Scientist: The target is a nucleotide-diphospho-sugar transferase domain-containing protein from Strongyloidea: MVLLQTMFRRHCVVAEVLKTTDWVLFIDADIGIVNPTRLIEEFIDTRYDLTFYDRFCSWEVAMGSYIVKNTQFSRSFLLNFANFETHLPDSFHGSDNGAIHAYLLETLMPESRREAHVCYSIWHQSTGFDDLFLYEACIRSILGSQRNFEKVRIVRKGTGWVRDIWITGSMWSPERDFMLHGMKESDRSAFPDGLFSKMRSLISSRFRWYPPLTKDLDLQQCSTGNVEWHYDMRLRVPRATVEEQLREMARVVELERWSALGRVKDYL

The starting nanobody, numbered sequentially along its chain, is: QLQLVESGGGLVQAGGSLRLSCTASGSTDNMGWFRQGPGKEREFVAVIFSDDGAAYYVDSVKGRFTISRDNAKNTLYLQMNSLKSEDTAVYYCAATTEEDTDRIYWGKGTRVTVSS

Colleague: Every structure and binding outcome here is a computed prediction, not a measurement.

Scientist: Binder Asp102 lies against target Gly144 and Ser145, forms a salt bridge with Arg147 and makes a backbone hydrogen bond to Arg257. Is D102Y likely to strengthen binding?

Colleague: Yes, the predictions favor it, and it becomes the running best. Tyr102 hydrogen-bonds to target Asp54, Arg140 and Arg147, so its longer reach probably helps. Binder Arg103 also gains a salt bridge with target Glu115, although binder Asp100 loses a hydrogen bond.

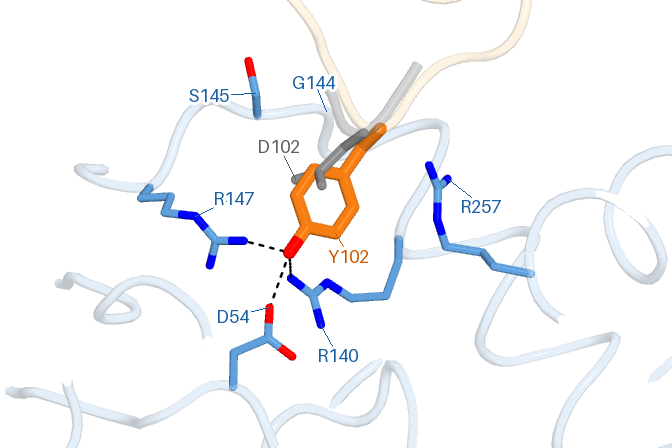
D102Y is shown with the old side chain gray, the new one orange, and target residues including Asp54, Arg140 and Arg147 blue. Throughout, dashed lines are the polar contacts of just the one model drawn; the text counts only contacts that most of the models share.

Scientist: Binder Glu99 makes a backbone hydrogen bond to target Ser145. Does E99Y leave binding intact?

Colleague: Yes, predicted binding is essentially untouched. Tyr99 only grazes that serine, suggesting the bond matters little. The running best keeps Glu99.

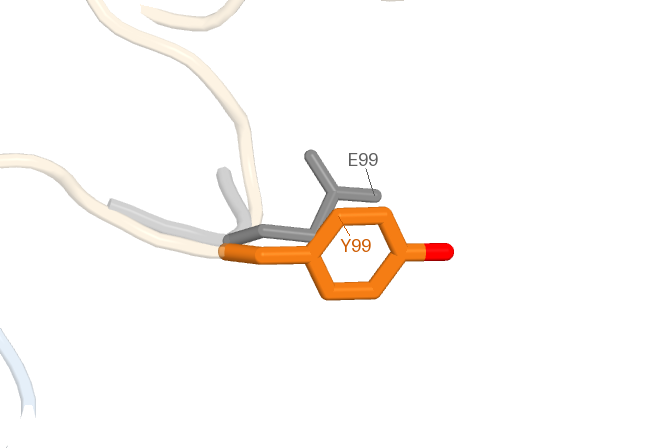
E99Y is shown, with no target residue near enough to draw.

Scientist: Binder Gly32 brushes target Trp258, while binder Val47 rests on target Leu255 and Trp258. Does the G32D, V47L mutant bind less well than the running best?

Colleague: Yes, it is predicted to bind far less well. No reliable pose emerges, so contacts cannot explain it. Added charge or bulk near target Trp258 may be responsible.

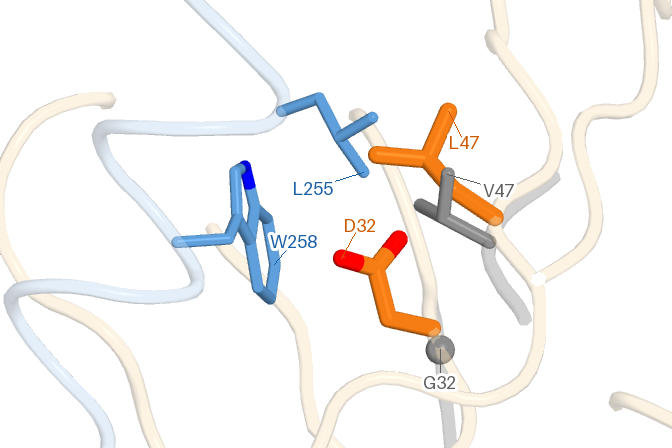
V47L and G32D are shown with target Leu255 and Trp258.

Scientist: Binder Asp51 forms a salt bridge with target Arg251. True or false: relative to the running best, D51F would favor binding.

Colleague: False; it is expected to disfavor binding. Phe51 leans on target Arg247 instead, which apparently does not repay the lost charge pairing.

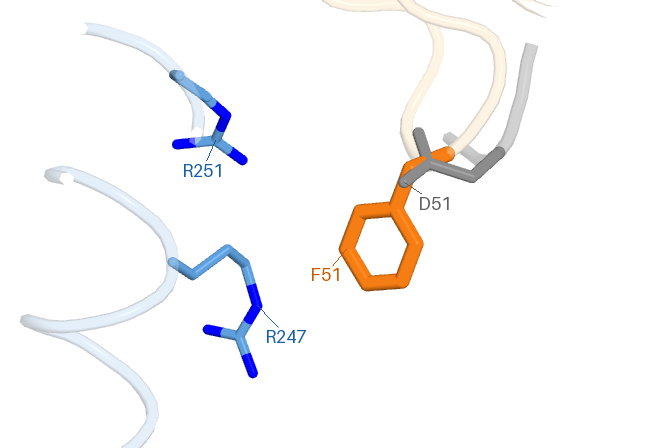
D51F is shown with target Arg247 and Arg251.

Scientist: Binder Phe49 contacts target Arg251, Glu254 and Leu255, and binder Asp52 pairs with that arginine. Do F49Y and D52A make the association less stable?

Colleague: Yes, the modelled association is far less stable. Tyr49 hardly meets those residues, Ala52 has no lasting contact, and binder Asp51 also loses its salt bridge. Losing the charge pairs probably hurts, though the mutations' effects cannot be separated.

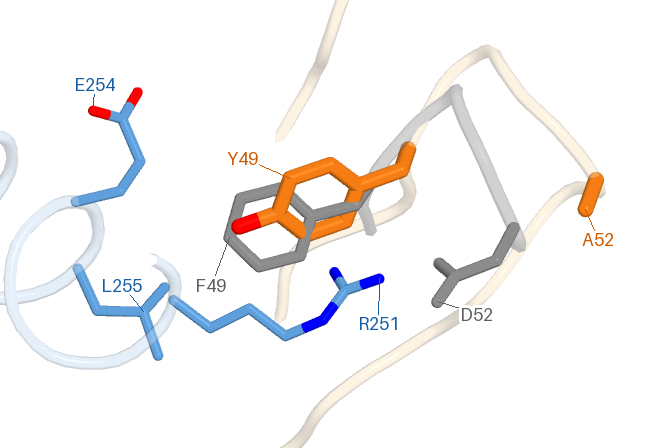
F49Y and D52A are shown with target Arg251, Glu254 and Leu255.

Scientist: Binder Asp100 touches target Gly144 and hydrogen-bonds to the Ser145 backbone. Is D100R likely to strengthen binding alongside F49I, which replaces that same ring by target Leu255?

Colleague: No, the pair is predicted to weaken it greatly. There is no trustworthy pose to interpret; the reversed charge, the missing ring or both could matter.

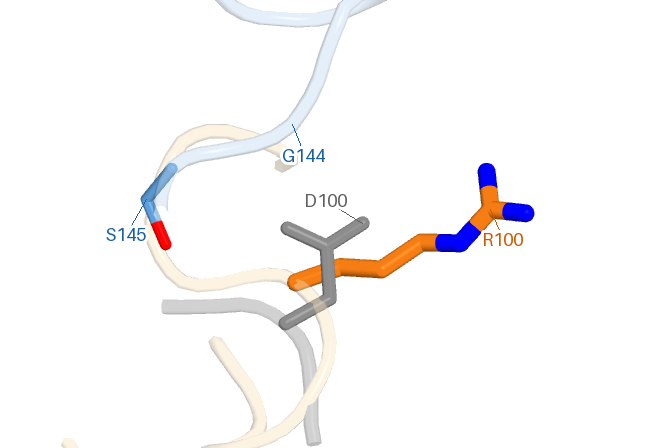
D100R is shown with target Gly144 and Ser145.

Scientist: Binder Asn30 sits against target Trp258, and binder Asp100 still meets target Gly144 and Ser145. Do N30S and D100N leave binding intact?

Colleague: Yes, and they improve predicted binding, so both join the running best. Ser30 retains the tryptophan contact, while Asn100 hydrogen-bonds to the backbones of target Ser141 and Ser145. An amide can donate hydrogen bonds where aspartate cannot, which may help, but either mutation could supply the gain.

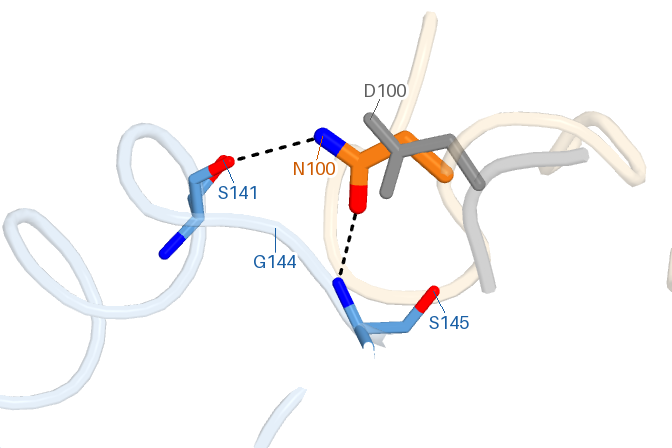
D100N is shown with target Ser141, Gly144 and Ser145.

Scientist: Binder Thr101 hydrogen-bonds to target Ser145 and makes backbone bonds to both Ser145 and Arg257. Does the T101I mutant bind less well than the running best?

Colleague: Yes, computed binding is much weaker. Ile101 lies against target Arg257 and keeps that backbone bond, but the serine bonds vanish, suggesting the hydroxyl matters. Binder Tyr102 also loses its backbone bond, and binder Arg42 its salt bridge with target Asp266.

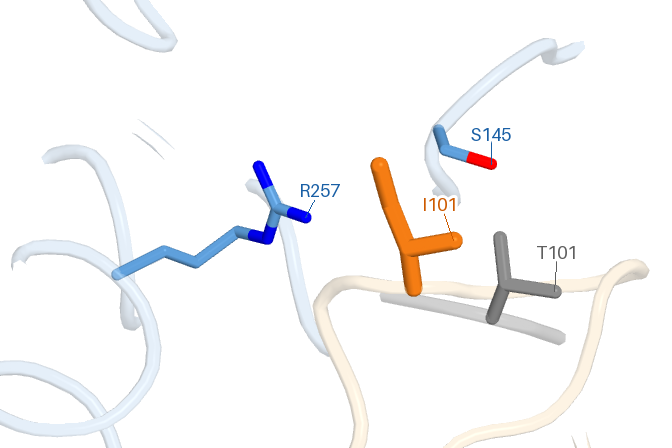
T101I is shown with target Ser145 and Arg257.

Scientist: Binder Arg103 has that salt bridge with target Glu115. True or false: R103F would favor binding.

Colleague: False; it is predicted to disfavor binding strongly. Phe103 merely skims target Ser141. A neutral ring cannot replace the charge pair, which likely explains the drop.

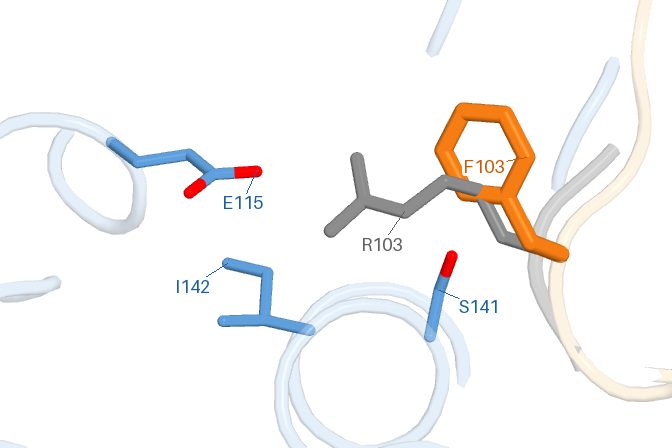
R103F is shown with target Glu115, Ser141 and Ile142.

Scientist: Binder Val47 touches target Leu255 and Trp258, and binder Asp52 pairs with target Arg251. Do V47N and D52W make the association less stable?

Colleague: Yes, it is expected to be much less stable. Asn47 only brushes target Glu254 and Trp258, and Trp52 finds no consistent partner. Hydrophobic packing and a salt bridge go together, and either loss could be costly.

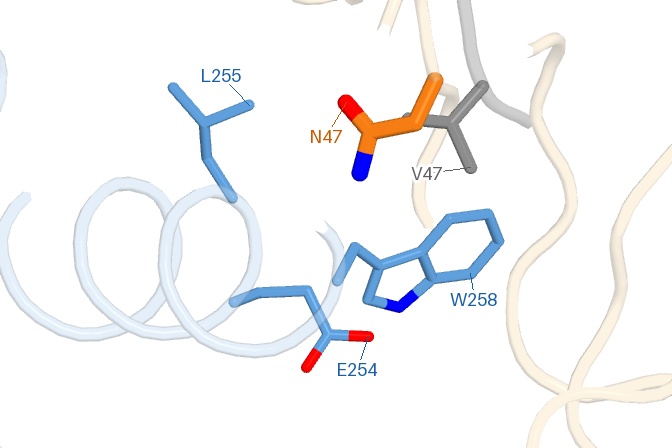
V47N is shown with target Glu254, Leu255 and Trp258.

Scientist: Binder Ser30 rests against target Trp258. Is S30V likely to strengthen binding?

Colleague: No, predicted binding falls sharply. Val30 still touches the tryptophan, and the small shifts elsewhere do not explain the drop. Perhaps a branched, nonpolar side chain fits poorly here.

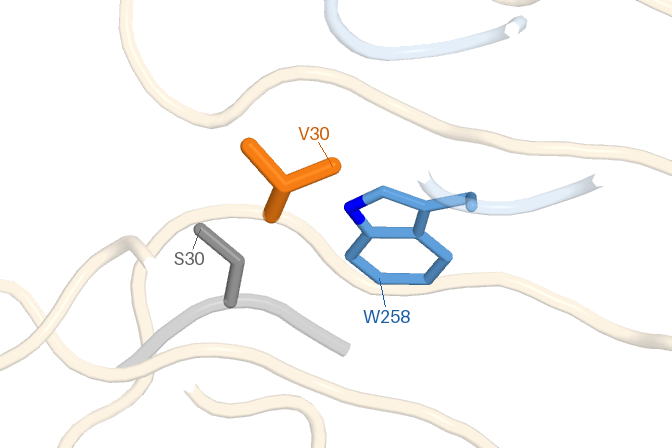
S30V is shown with target Trp258.

Scientist: Binder Ile104 nestles against target Trp258 and Leu261. Does I104L leave binding intact?

Colleague: Yes, and modelled binding improves, making this the running best. Leu104 keeps the same partners. Binder Phe34 gains contact with target Gly262 and binder Tyr56 with target Leu255, though other contacts go, including binder Arg42's salt bridge. Branching farther from the backbone may let the surfaces settle together better.

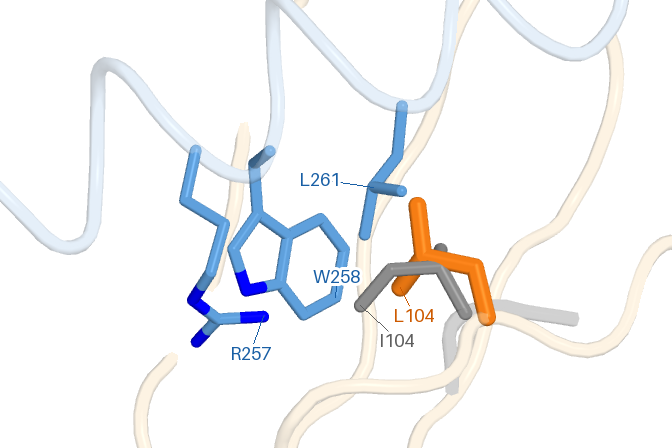
I104L is shown with target Arg257, Trp258 and Leu261.

Scientist: Binder Thr101 bonds to target Ser145 and Arg257, while binder Leu104 meets target Trp258 and Leu261. Does the T101W, L104W mutant bind less well than the running best?

Colleague: Yes, far less well in the prediction. Both tryptophans keep those partners, with Trp101 also reaching target Arg156 and Trp104 target Arg257. However, binder Phe49 and Thr96 leave target Trp258, and binder Asn100 loses its bond to target Ser141. The combined bulk may displace its neighbors.

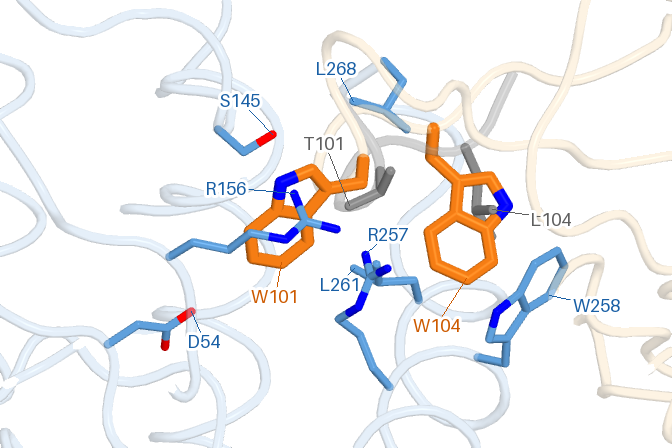
T101W and L104W are shown with target residues including Ser145, Arg156, Arg257, Trp258 and Leu261.

Scientist: Take binder Ser30 again, beside target Trp258. True or false: S30T would favor binding.

Colleague: False; it is computed to disfavor binding. Thr30 still contacts the tryptophan, but binder Phe49 no longer does. Threonine keeps a hydroxyl yet branches like valine, suggesting that bulk near the backbone is the problem.

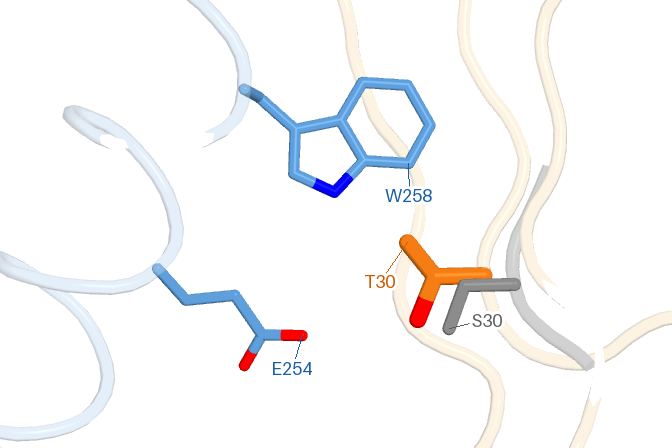
S30T is shown with target Glu254 and Trp258.

Scientist: Binder Phe49 and Tyr56 both touch target Arg251 and Leu255, with Phe49 also reaching target Glu254 and Trp258. Do F49Q and Y56E make the association less stable?

Colleague: Yes, predicted stability falls. Gln49 hydrogen-bonds to target Glu254 and Glu56 forms a salt bridge with target Arg251, but binder Asp51 and Asp52 lose theirs. The new polar contacts apparently cannot replace those bridges and the ring's packing.

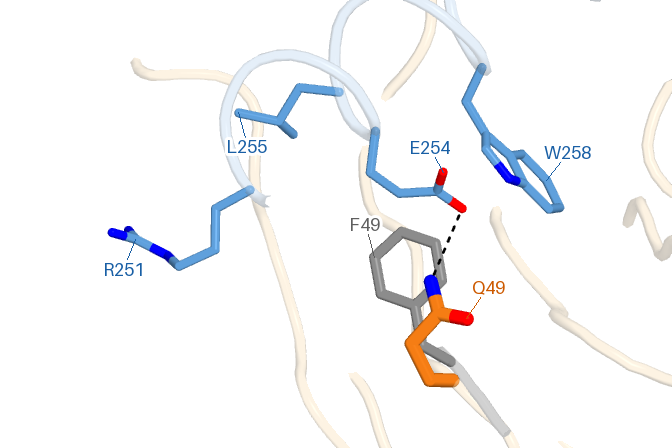
F49Q is shown with target Arg251, Glu254, Leu255 and Trp258.

Scientist: Binder Val47 now rests on just target Trp258. Is V47S likely to strengthen binding?

Colleague: No, it is expected to weaken it greatly. Ser47 keeps that contact, but binder Phe49 and Asp51 lose hold of target Arg251, and binder Gln36 loses its hydrogen bond to target Asp266. Valine's nonpolar bulk may help seat the wider interface.

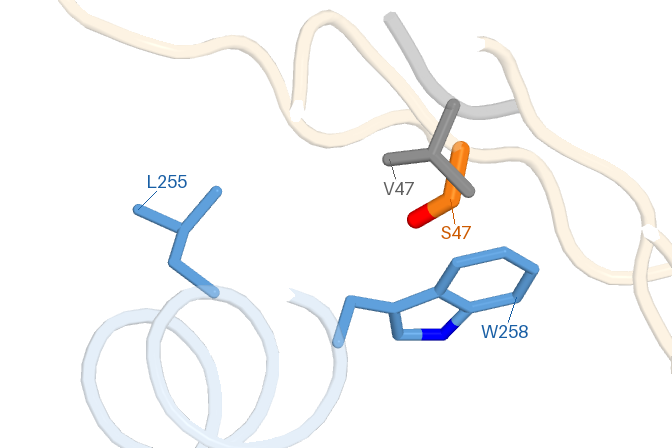
V47S is shown with target Leu255 and Trp258.

Scientist: Which design comes out best overall?

Colleague: The one carrying N30S, D100N, D102Y and I104L, predicted to bind far better than the start: QLQLVESGGGLVQAGGSLRLSCTASGSTDSMGWFRQGPGKEREFVAVIFSDDGAAYYVDSVKGRFTISRDNAKNTLYLQMNSLKSEDTAVYYCAATTEENTYRLYWGKGTRVTVSS

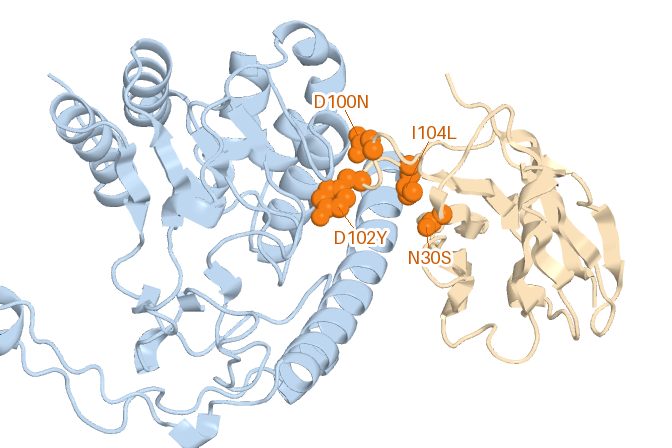
The final complex is shown with the target pale blue, the binder pale orange and the changed side chains as orange spheres.

Scientist: So what does this target want from a binder?

Colleague: The predictions favor closely fitted packing on the target helix bearing Leu255, Trp258 and Leu261. The binder supplies small Ser30, nonpolar Val47 and Leu104, and aromatic Phe49, although that ring is only tested in paired mutants.

They also favor complementary charges, with binder Asp51 and Asp52 facing target Arg251, and binder Arg103 facing target Glu115. Around the target's Gly144 and Ser145 loop, they prefer hydrogen-bonding side chains: binder Asn100, Thr101 and Tyr102, the last reaching target Asp54.

They argue against removing those charges, branching at binder position 30, making 47 polar, or replacing the hydroxyl at 101 with nonpolar bulk. Larger side chains can add contacts of their own and still lower predicted binding, so check what their neighbors lose.